Q: The target is FMN-dependent NADH-azoreductase from an unclassified Pseudomonas.

Target sequence: MGSVLVIRGSPRGERSHSRRLADAFLQVWQGANPQGRLTRREVGRGSLPHVSEAFIAAAFYPQPEARPLSMQADLALSDELVGELLEHPRLVISAPMYNFSVPSGIKAWVDHIVRLGLTFNTQLDNGVAQYQPLVQG

Starting binder: GDDFRLRFRDALPFDRRDDDPDLDEVFRRFARVLERLFGFALAILGLDPEIDPDPVRYEGHPVFVVVFTPKGDSPFEIIFFFEPDEDDLRFRHQ

A: All structures and binding effects here are computed predictions, not laboratory measurements.

Q: How does changing the binder with F30H, Y58L and E77R affect affinity?

A: It probably lowers it. On the binder's third strand, R77 keeps its backbone pairing but loses the salt bridge to target R90, now a like charge. H30 gives up target S101, and L58 trades target L21 for H17. Any of these could contribute.

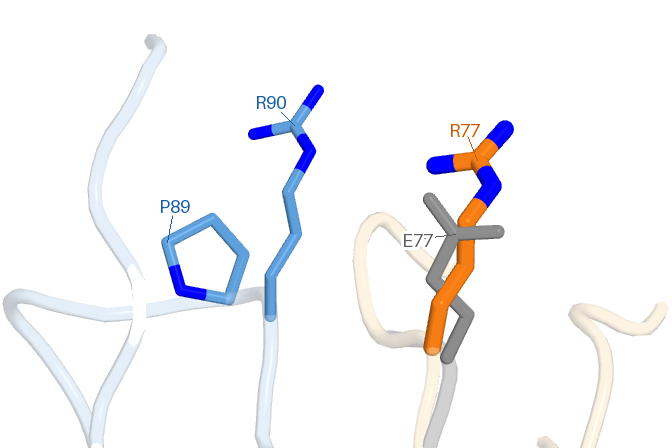
E77R beside target P89 and R90, with the old side chain gray, the new one orange and target residues blue. These views use one predicted model apiece and draw its polar contacts as dashes; the text goes by what most predictions agree on, which may be fewer bonds.

Q: Are L12V and H61L predicted to strengthen or weaken binding?

A: To weaken it. V12, in a loop, still touches target L21 and F25. On the second strand, L61 rests against target H17 but cannot hydrogen-bond to it as histidine does, a plausible cost.

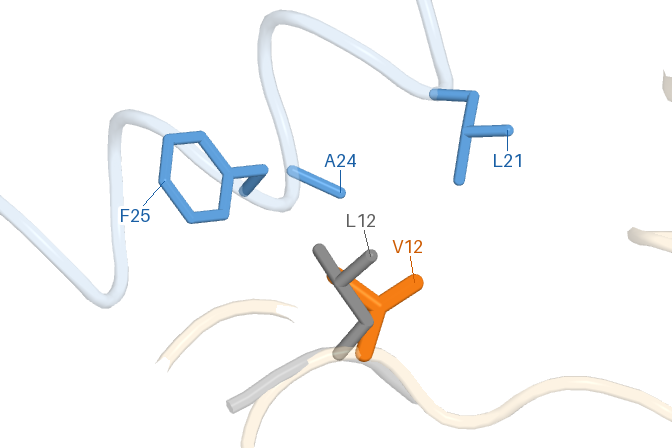
L12V with target L21, A24 and F25.

Q: Would F38Q and I78Y strengthen the grip?

A: No, the predicted grip is much weaker. F38, on the second helix, covers target V102, I106 and V110, a greasy patch that polar glutamine abandons. Bulkier Y78 keeps target L91 but loses I93.

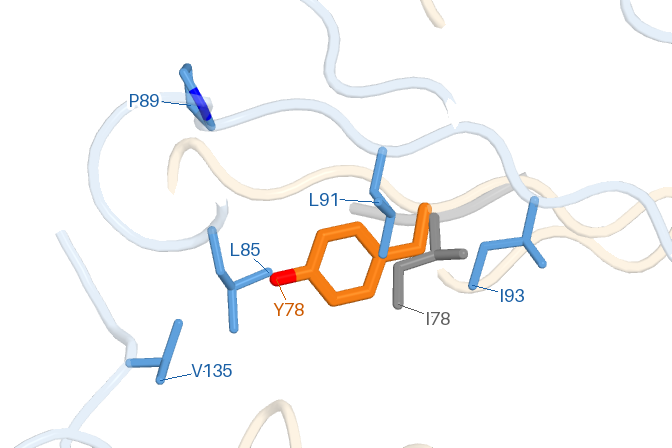
I78Y with target L91 and I93.

Q: Is the variant with F64V, F76Y and F91A an upgrade?

A: Yes, a predicted upgrade, and it becomes the current lead. Y76, just before the third strand, preserves phenylalanine's contacts with target L85, P89, L91 and V135, while its hydroxyl adds a hydrogen bond to the L85 backbone. That may explain the gain, though the other changes, which make no lasting target contact, could act indirectly.

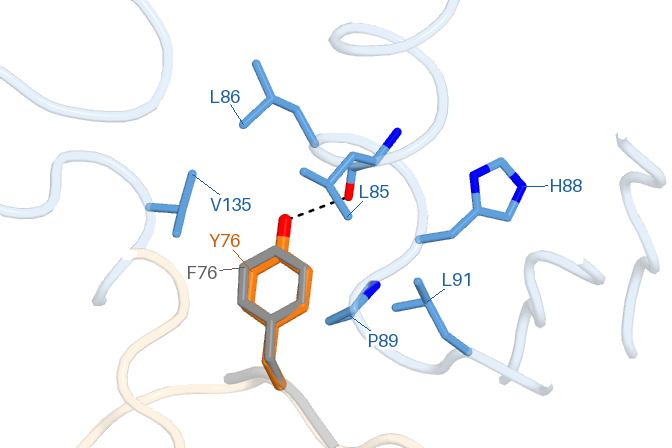
F76Y with target L85, P89, L91 and V135.

Q: Relative to the current lead, does L45A with E83L bind more tightly or loosely?

A: More loosely, by prediction. E83, on the third strand, forms a salt bridge with target R12 and hydrogen bonds to S16 and the backbone of H17 and S18. Leucine's side chain can make none of these. Little A45 also loses target L85 and V135.

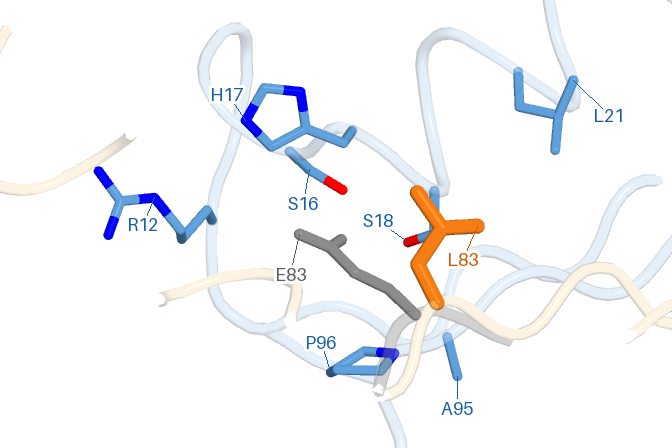
E83L with target R12, S16, H17 and S18.

Q: What do F40H, Y76W and E83Q do to affinity?

A: They probably lower it sharply. H40 keeps target Y131 but leaves hydrophobic V114 and F120. W76 lacks the hydrogen bond to target L85. Neutral Q83 still bonds to the target backbone but loses R12 and S16.

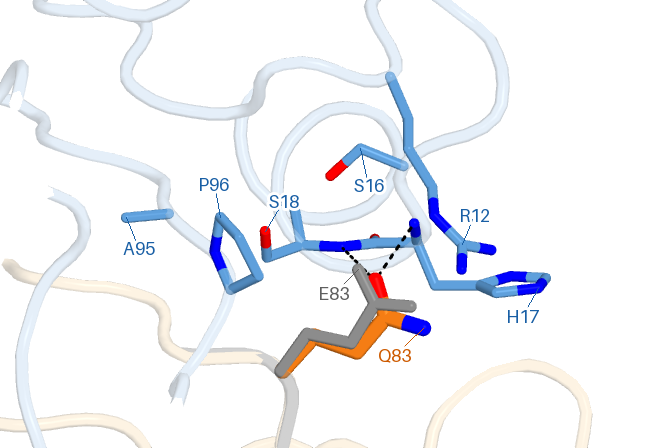
E83Q with target R12, S16, H17 and S18.

Q: Should D73E and Y76M strengthen or weaken binding?

A: They are predicted to weaken it. Without the ring and hydroxyl, M76 loses target V135 and the bond to L85, again suggesting that tyrosine suits this spot. E73 only grazes target Q136 and G137.

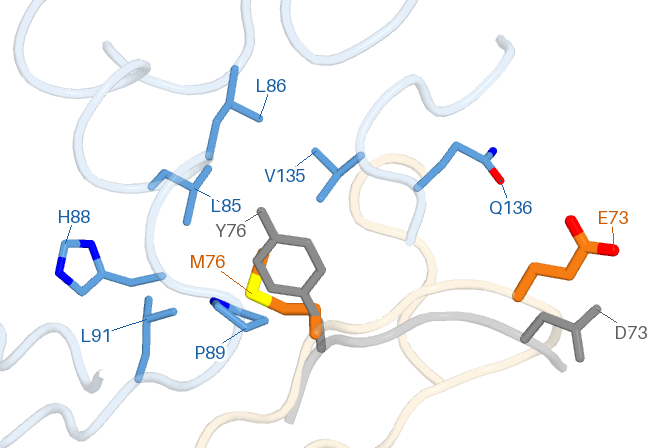
Y76M and D73E with target L85, V135 and Q136.

Q: Would P62E and E83D tighten the binder's hold?

A: Yes, the modelled hold tightens, making this the current lead. Shorter D83 forfeits the salt bridge to target R12 but keeps S16, adds a hydrogen bond to the S18 side chain and nestles against P96. A compact carboxylate seems to fit well, although E62, with no stable target contact, may also contribute.

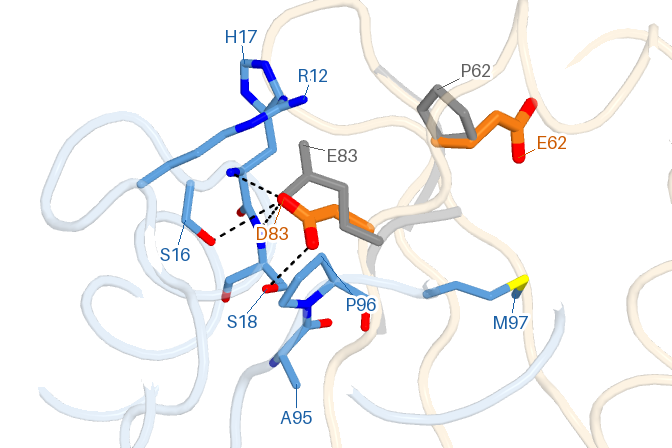
E83D and P62E with target R12, S16, S18 and P96.

Q: Do A43L, E77A and D83P make an upgrade?

A: No, a large predicted downgrade, with no reliable bound structure to inspect. Proline lacks both the carboxylate and the backbone NH, so it could disrupt position 83's bonding with target S16, S18, A95 and M97. The other changes cannot be excluded.

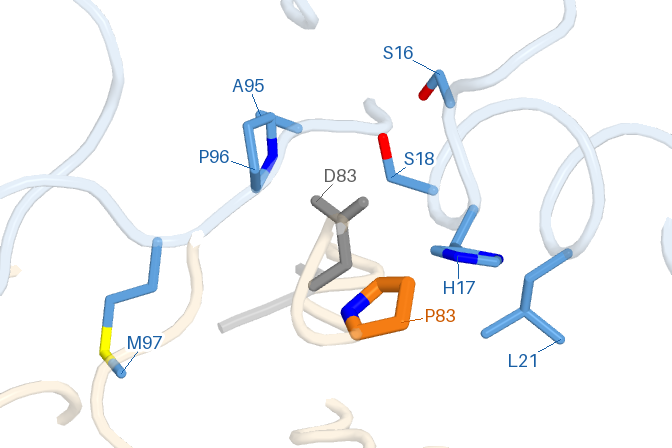
D83P with target S16, S18, A95 and M97.

Q: Is the variant with G1E and D83L tighter or looser than the current lead?

A: Looser, as modelled. Leucine again removes the hydrogen bonds around target S16 to S18 and the backbone link to M97, suggesting this site needs polarity. At the binder's tip, E1 loses only a glancing contact with target R90.

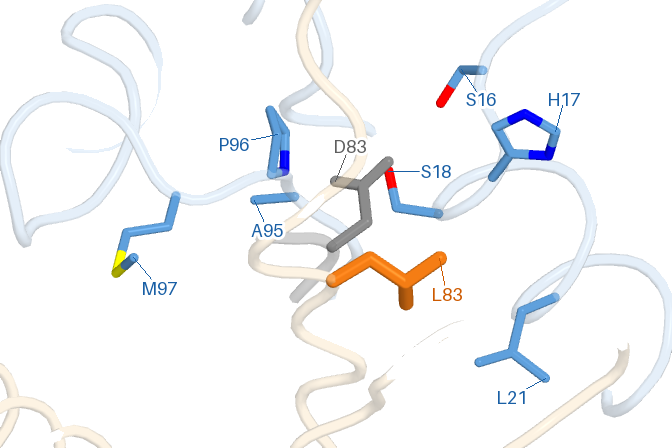
D83L with target S16, H17, S18 and M97.

Q: How does affinity respond to F8V and L45Y?

A: It probably falls. V8, on the first helix, still meets target F25, with a smaller side chain. Y45 keeps target L85 but loses V135. Alanine also loses V135, so leucine may be the better size.

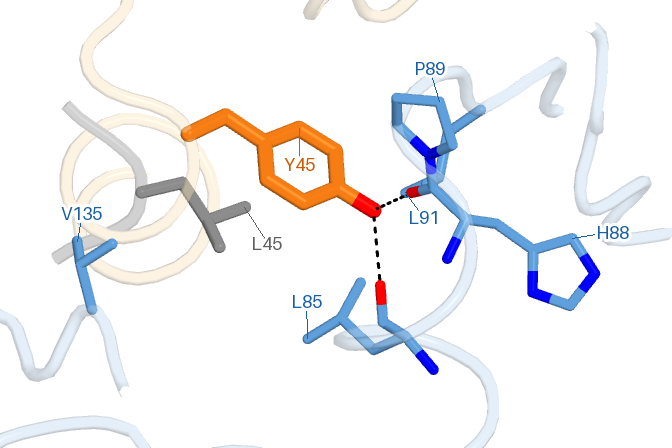
L45Y with target L85 and V135.

Q: Are R7I, F30H and E77R expected to strengthen or weaken binding?

A: To strengthen it, and all carry into the current lead. Where R7 has no persistent contact, isoleucine lies against hydrophobic target F25, V28 and W29. H30 retains only target M97, and R77 keeps its backbone pairing. Those two also appear in an earlier losing variant, so I7 is the likeliest source, though the backgrounds differ.

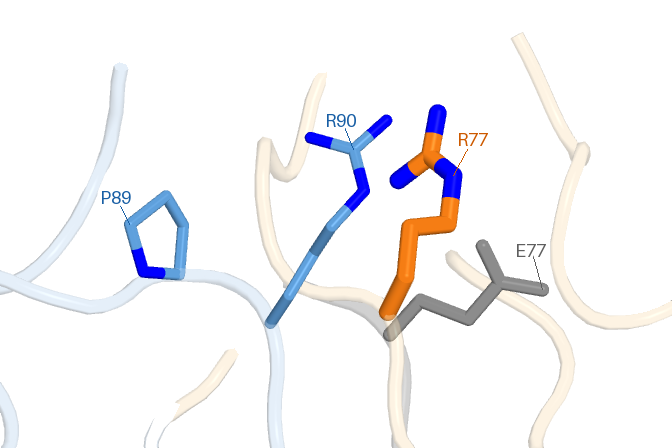
E77R with target P89 and R90.

Q: Would L37V and F68L improve the grip?

A: Yes, the predicted grip improves, and this becomes the current lead. On the second helix, V37 shifts from target K107 to V102, a more natural nonpolar partner, and binder V33 picks up target S101. L68 has no settled target contact, so contacts cannot explain any part it plays.

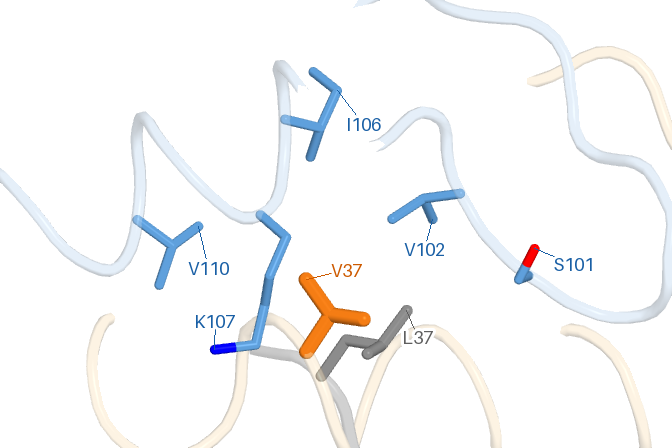
L37V with target V102 and K107.

Q: Are F4L, I7R and I79F an upgrade?

A: No, a steep downgrade in the prediction. Restoring R7 gives up target F25, V28 and W29, while L4 and F79 each lose target V92. The first helix and third strand appear to need a close fit around this hydrophobic patch.

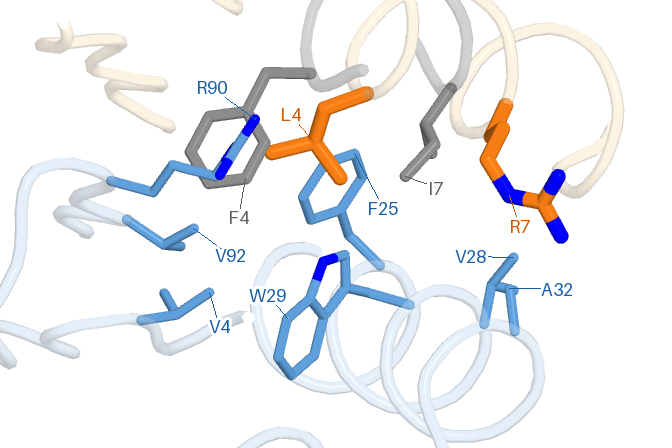
F4L and I7R with target F25, V28, W29 and V92.

Q: Against the current lead, do Y58L and F81K give a tighter or looser binder?

A: Far looser, by prediction, and no trustworthy binding pose emerges. F81 fills a largely nonpolar pocket of target S18, L21, A22, F25 and V92, where burying lysine's charge would probably be costly. Y58L also removes a ring lying against target H17, R20 and L21.

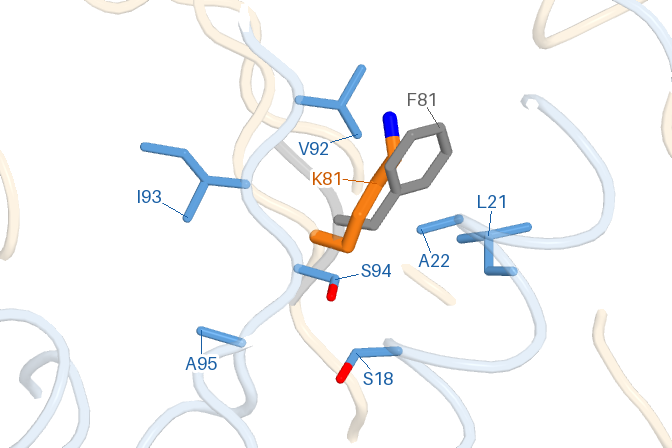
F81K with target S18, L21, A22 and V92.

Q: How do E59L, F81I and D85F change affinity?

A: They probably reduce it greatly. I81 maintains backbone pairing but no longer reaches target F25 or V92. L59 loses the salt bridge to target R20 and the hydrogen bond to H17. F85 drops the binder's hydrogen bonds to the backbone of target M97, N99 and F100.

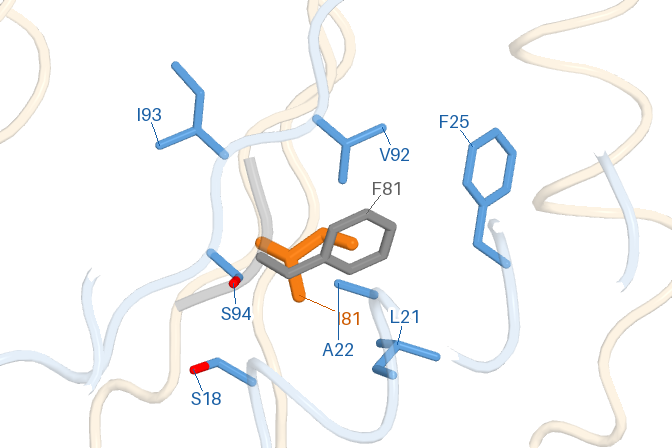
F81I with target L21, A22, F25 and V92.

Q: Are Y76D, F81L and D85E predicted to strengthen or weaken binding?

A: To weaken it greatly. D76 gains a salt bridge to target R90 but leaves L85, L91 and V135. L81, like isoleucine, misses target F25 and V92. E85 keeps its charge yet loses the target loop from M97 to F100, suggesting that length matters there.

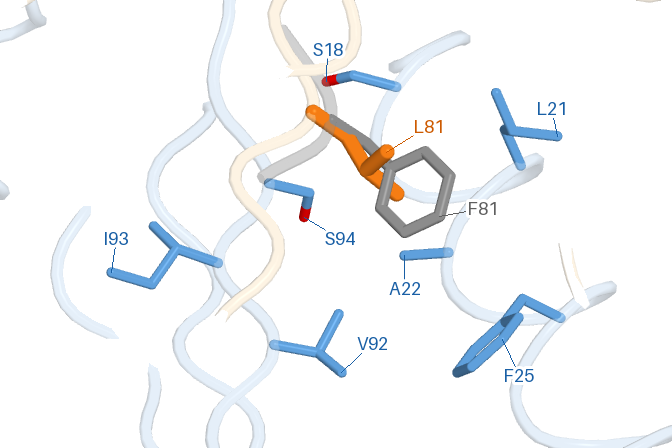
F81L with target L21, A22, F25 and V92.

Q: Which design is best overall?

A: The lead carrying R7I, F30H, L37V, P62E, F64V, F68L, F76Y, E77R, E83D and F91A. Its predicted binding is far better than the start's, and its interface is modelled with confidence.

Final binder: GDDFRLIFRDALPFDRRDDDPDLDEVFRRHARVLERVFGFALAILGLDPEIDPDPVRYEGHEVVVVVLTPKGDSPYRIIFFFDPDEDDLRARHQ

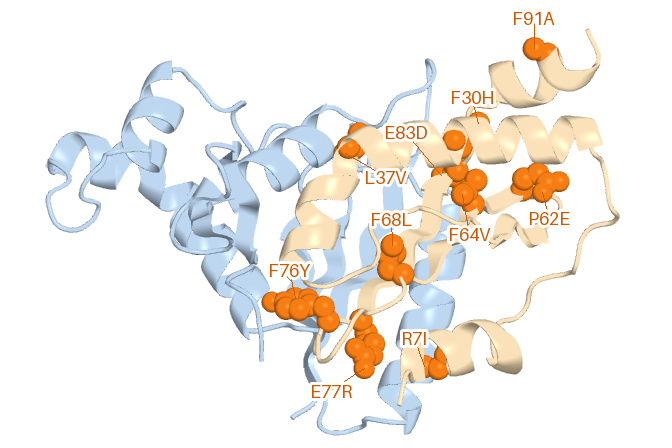
The final complex, with the target pale blue, the binder pale orange and side chains that differ from the start as orange spheres.

Q: What does this target want from a binder?

A: The predictions favor a strand, binder residues 77 to 83, paired backbone to backbone with the target from P89 to M97 and flanked by fitted hydrophobic side chains. Binder F81 fills the pocket by target F25 and V92, with F4, I7 and I79 nearby. Binder V37, F38, F40 and L45 cover the nonpolar surface around target V102, V110, V114 and V135.

The favored polar groups are specific: binder Y76 for the target L85 backbone, D83 for S16 and S18, D85 for the N99 loop, and E59 and H61 near R20 and H17.

Since changes come in groups, individual preferences are inferences. They argue against shrinking or charging F81, making F38 or F40 polar, resizing L45, replacing Y76, and putting leucine or proline at binder position 83.